The target is a DUF2007 domain-containing protein from Thermaceae.

Target sequence: MAALHLTRESSPEGLPPEVCREVRAWLEAHEVNELVLDLTAEGFGVWIDPEPDAIPVGLVPLEALRNPRALVACLEEAYRVYLSGLNSSD

Starting minibinder: SMLYFLLKNAKSVKEKEKVLEDFAEKSGSKAMKRLLKGYEILSVDASADEEYDILTIDIVGRRKDGSKKPTTHTFYLPLNN

All structures and effects on binding described here are computed predictions, not laboratory measurements.

## Design 1

What do the binder changes S29R, H73I and T74Y do?

Result: Predicted binding is greatly reduced, so the starting design remains the parent, the best so far. No reliable complex emerges. Isoleucine cannot make H73's side-chain hydrogen bond to target H5, which may contribute.

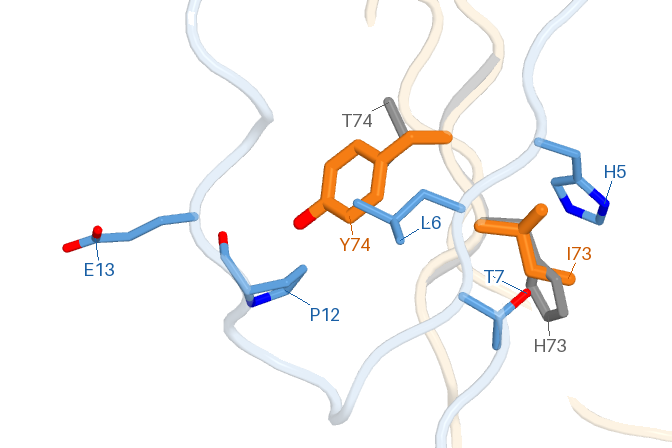
H73I and T74Y overlaid on the parent near target H5, L6 and T7, with old side chains gray, new ones orange and target residues blue. Dashes in these pictures mark polar contacts in a single prediction; the text counts only contacts that most of the models share.

## Design 2

How do Y52H, P70E and T71Y fare?

Result: This design is predicted to bind far better and becomes the parent. In a binder loop, H52 gives up target E18 but hydrogen-bonds to target R21. On binder strand 3, E70 grazes target E9, while Y71 lies against target T7 and E9, plausibly covering more surface than threonine could.

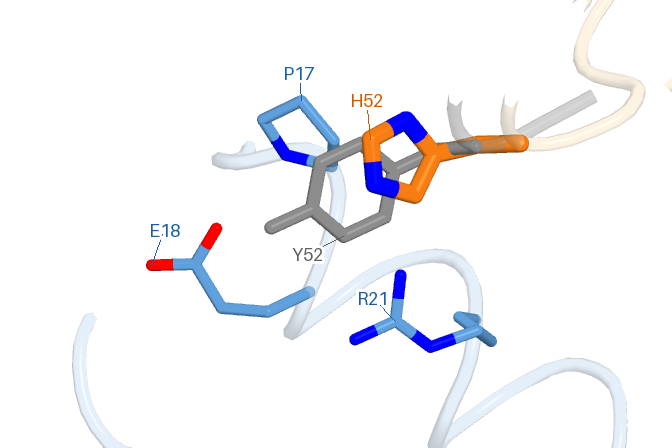
Y52H beside target P17, E18 and R21.

## Design 3

What follows from K30H, H73G and Y76I?

Result: They are expected to reduce affinity sharply and are dropped. Binder position 30 loses its salt bridge to target E51, glycine forfeits hydrogen bonds to target H5 and T7, and I76 loses backbone pairing with target L4. Any of these could matter.

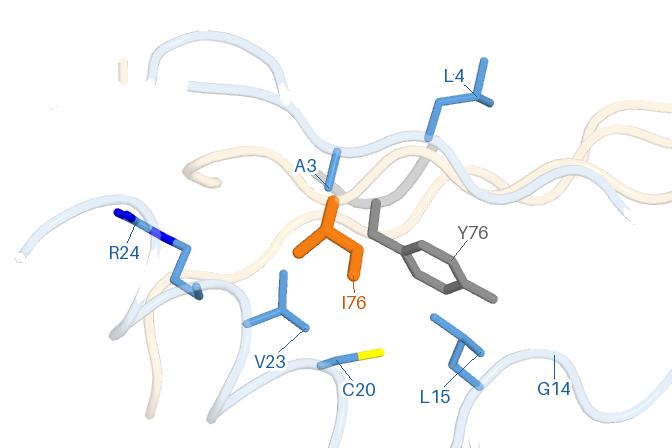
Y76I among target L4, C20 and V23.

## Design 4

What happens with D53A and Y71S?

Result: The pair is far inferior by the score and is discarded. Its placement is uncertain, but alanine cannot keep the salt bridge to target R24, and serine lacks the ring that covers target T7 and E9.

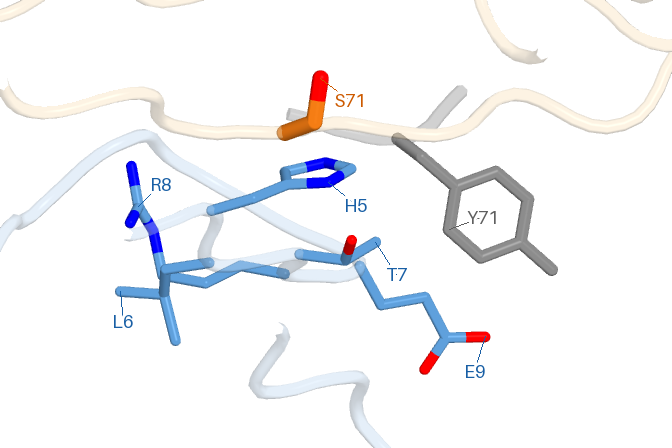
Y71S overlaid on the parent near target T7 and E9.

## Design 5

How does D53F do alongside K69M?

Result: Predicted binding is much reduced, and the parent stays. The model finds no dependable arrangement, perhaps because these uncharged side chains remove salt bridges to target R24 and E9.

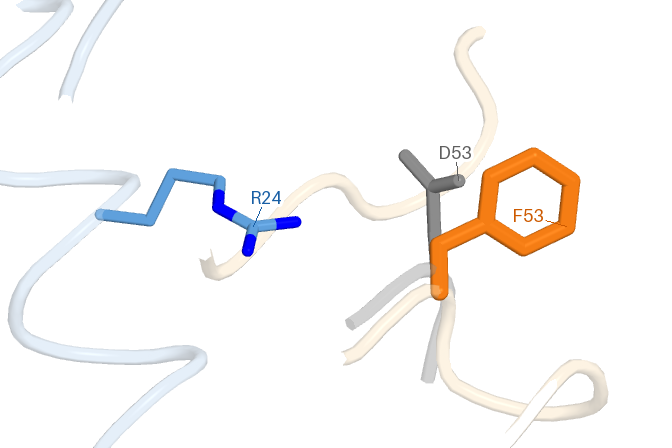
D53F superimposed on the parent beside target R24.

## Design 6

What comes of A31S, K69D and Y76F?

Result: They are predicted to weaken binding greatly and are not kept. S31 adds hydrogen bonds to target H5 and E34, but D69 loses target E9, probably through charge repulsion. F76 retains its packing but, lacking a hydroxyl, loses the hydrogen bond to target L15's backbone.

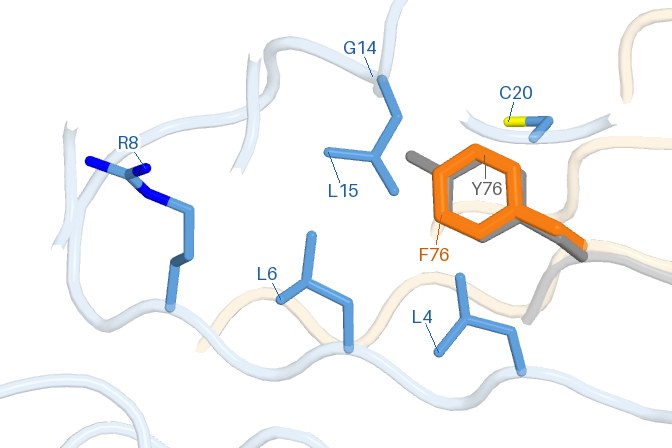
Y76F among target L4, L6, L15 and C20.

## Design 7

What is the effect of R34Y and K69R?

Result: Predicted binding is essentially unchanged, so the parent stands. R69 preserves the salt bridge to target E9, suggesting either positive side chain serves. On binder helix 3, Y34 gains contact with target P52 without evident benefit.

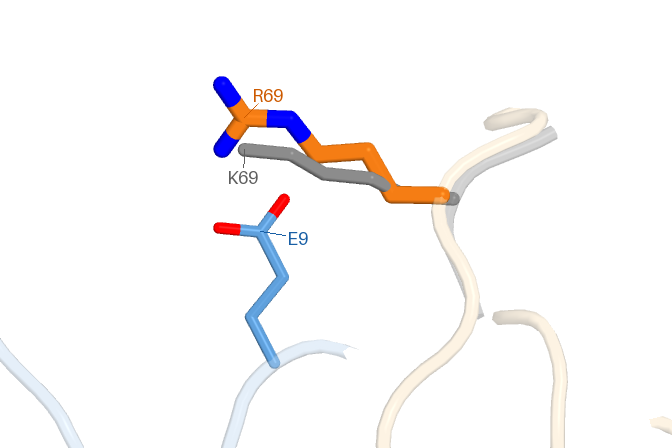
K69R beside target E9.

## Design 8

How do K30L, A31R and T74I compare with the parent?

Result: The design is predicted to bind worse and is set aside. R31 reaches target V36 and I74 rests against target L6, T7 and R8. Salt bridges from binder positions 30 and 69 disappear, however, possibly outweighing that packing.

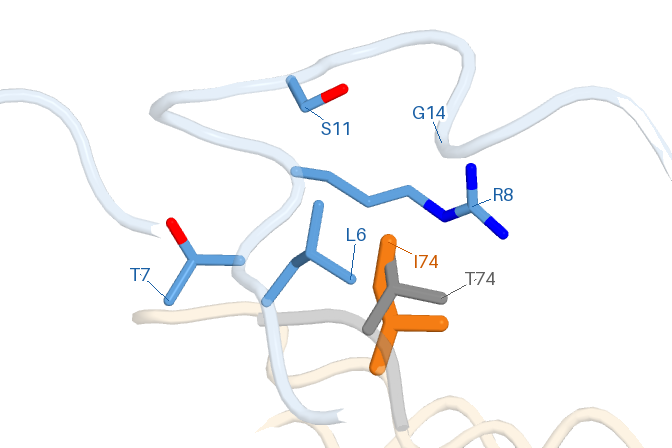
T74I beside target L6, T7 and R8.

## Design 9

What about H73L with L77K?

Result: Expected affinity falls steeply, and neither change is kept. No trustworthy complex is available to explain this. Leucine cannot reproduce histidine's hydrogen bonds to target H5 and T7, and lysine would bring charge beside the target's nonpolar A3.

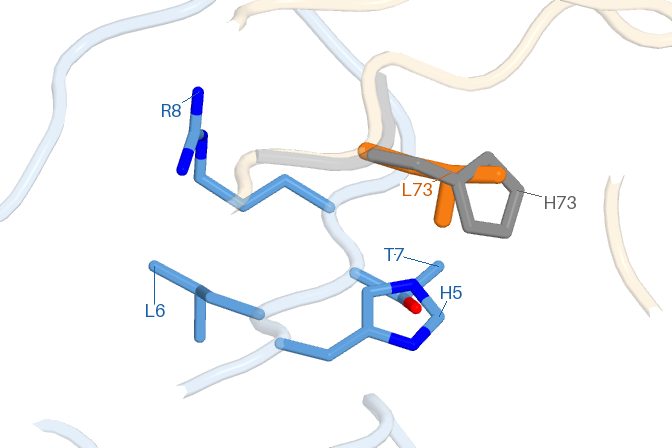
H73L overlaid on the parent near target H5 and T7.

## Design 10

Where do H52M, I54E and T72S lead?

Result: The design is far inferior by the score and is dropped. The binder cannot be placed reliably. Plausible costs are losing H52's hydrogen bond to target R21 and putting charged E54 against target P17 and C20.

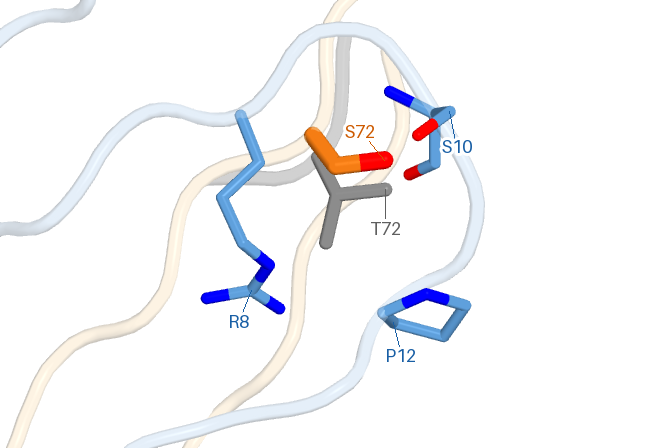
T72S superimposed on the parent near target R8, S10 and P12.

## Design 11

What do E70Y and L77F bring?

Result: They are predicted to weaken binding, so the parent remains. Y70 still only brushes target E9. F77 reaches target M1 but loses a backbone hydrogen bond to target R24, and packing against target H5 and L6 thins elsewhere, suggesting a shifted binder strand.

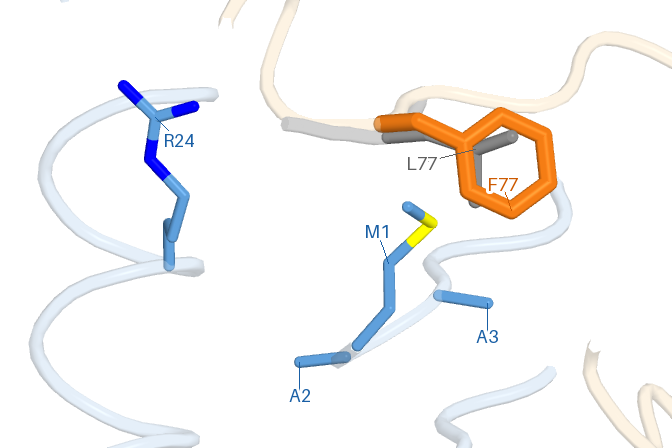
L77F among target M1, A3 and R24.

## Design 12

How does the binder respond to T72Y and H73F?

Result: Predicted binding is reduced, and both are discarded. Y72 keeps its backbone pairing and adds contact with target E9 and P12. F73 still touches target T7 but loses histidine's hydrogen bonds, hinting that polarity matters here.

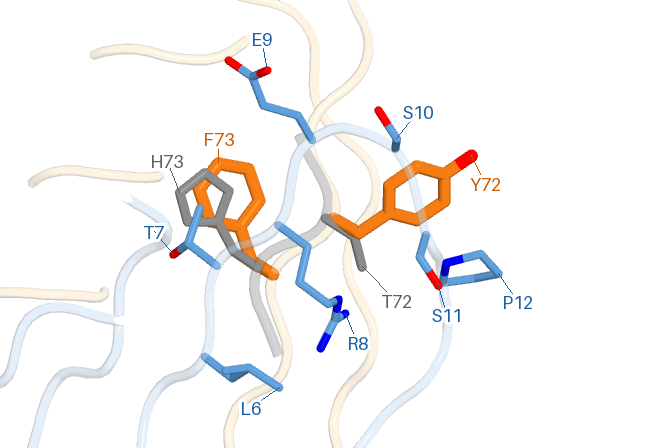
T72Y and H73F near target T7, R8, E9 and P12.

## Design 13

What if A31L accompanies Y71V?

Result: The design is predicted to bind much worse and is not retained. L31 meets target V36 but loses contact with target H5 and the backbone hydrogen bond to target E34. V71 only skims target T7 through E9, probably being too short to replace tyrosine.

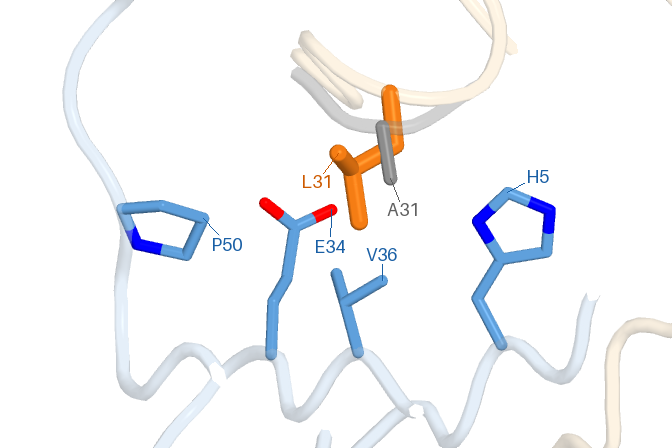
A31L among target H5, E34 and V36.

## Design 14

How do D45N and Y71H perform?

Result: They are expected to reduce affinity greatly, leaving the parent in place. H71 keeps contact with target E9 but not T7, and binder D58 loses its salt bridge to target R8. Binder position 45 makes no lasting target contact, so losing tyrosine is the likelier cause.

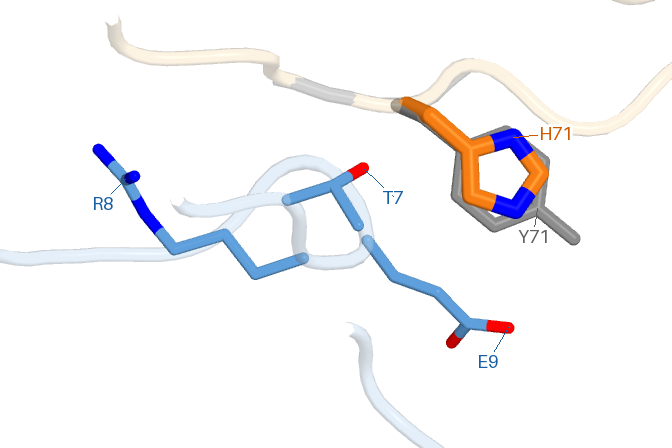
Y71H beside target T7, R8 and E9.

## Design 15

What happens with F75L and Y76V?

Result: Predicted binding is improved, making this the new parent. L75 still rests on target H5. V76 keeps backbone pairing with target L4 and trades target L6 and L15 for R24. Binder I54 gains target R21 and R24, and binder E70 pairs with target S10's backbone, although binder D53 releases R24. Smaller side chains may let the binder settle differently.

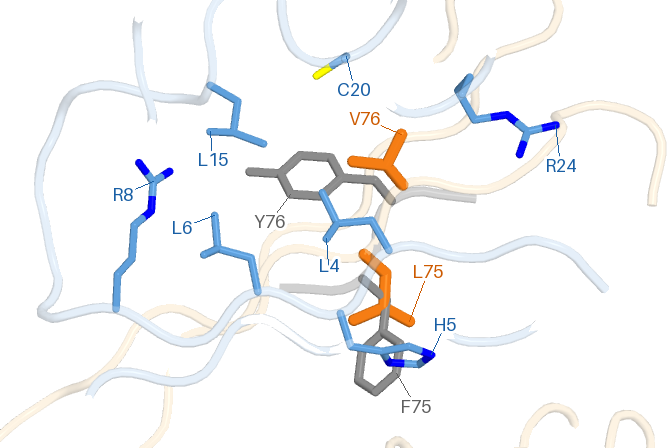
F75L and Y76V among target L4, H5, C20 and R24.

## Design 16

What do A31S and N81D do to this parent?

Result: The pair is inferior by the score and is dropped. S31 hydrogen-bonds to target E34, but binder S29 and K30 lose their bonds to it. At the binder's tail, D81 retains only faint contact with target M1.

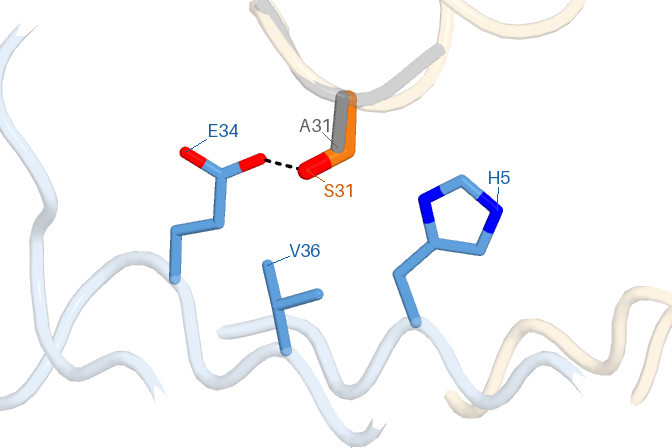
A31S near target H5, E34 and V36.

## Design 17

How do Y39A, D58T and N81G fare?

Result: They are predicted to weaken binding severely and are discarded. No convincing complex forms. Glycine removes the side chain touching target M1, but binder Y39 and D58 hardly reach the target, so contacts explain little.

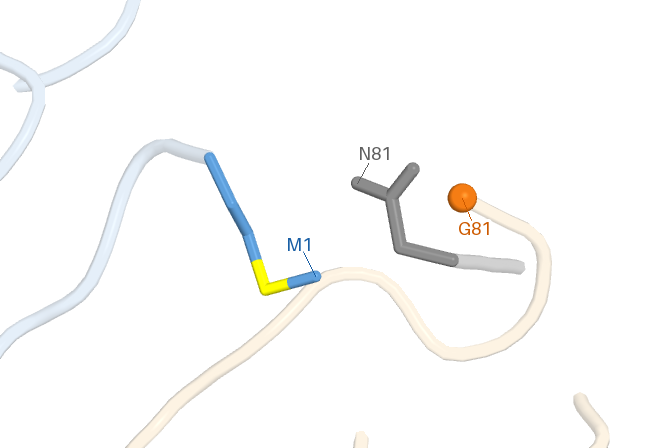
N81G overlaid on the parent beside target M1.

## Design 18

What follows from K30R and T74N?

Result: They are expected to enhance affinity, and both are kept. R30 hydrogen-bonds to target P50's backbone, while the bond from this position to target E34 is lost. N74 preserves pairing with target L6, touches target L15 and hydrogen-bonds to target R8, for which its amide seems well suited.

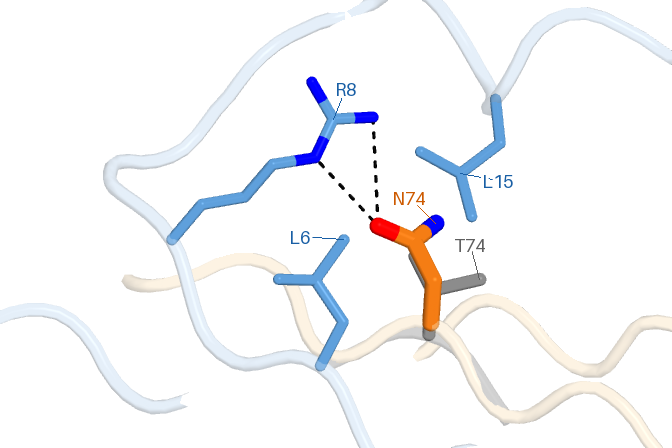
T74N beside target L6, R8 and L15.

## Which design is best overall?

Design 18, far superior to the start by the score, has a confidently predicted interface and carries K30R, Y52H, P70E, T71Y, T74N, F75L and Y76V.

Final sequence: SMLYFLLKNAKSVKEKEKVLEDFAEKSGSRAMKRLLKGYEILSVDASADEEHDILTIDIVGRRKDGSKKEYTHNLVLPLNN

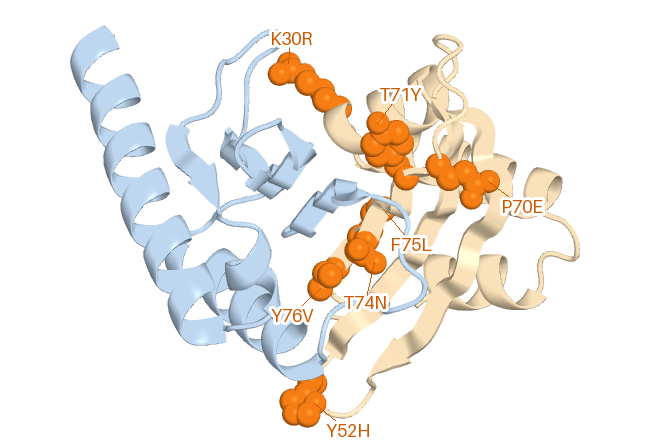
The final complex, with the target pale blue, the binder pale orange and side chains changed from the start as orange spheres.

## What does this target want from a binder?

The predictions favor a binder strand whose positions 72, 74 and 76 pair with the backbone of target R8, L6 and L4. Along it, they favor tyrosine at 71 against target T7, hydrogen-bonding H73 and N74, and modest aliphatic side chains at 75 to 77. Around it, they favor H52 beside target R21, hydrophobic I54 against the target's helix, a small A31 and a positive residue at binder position 30.

They disfavor designs that shrink binder Y71, make H73 nonpolar, enlarge A31, put charge at 54 or 77, or replace salt-bridging residues with neutral or oppositely charged ones. Because the changes always come in groups, each single-position preference remains an inference.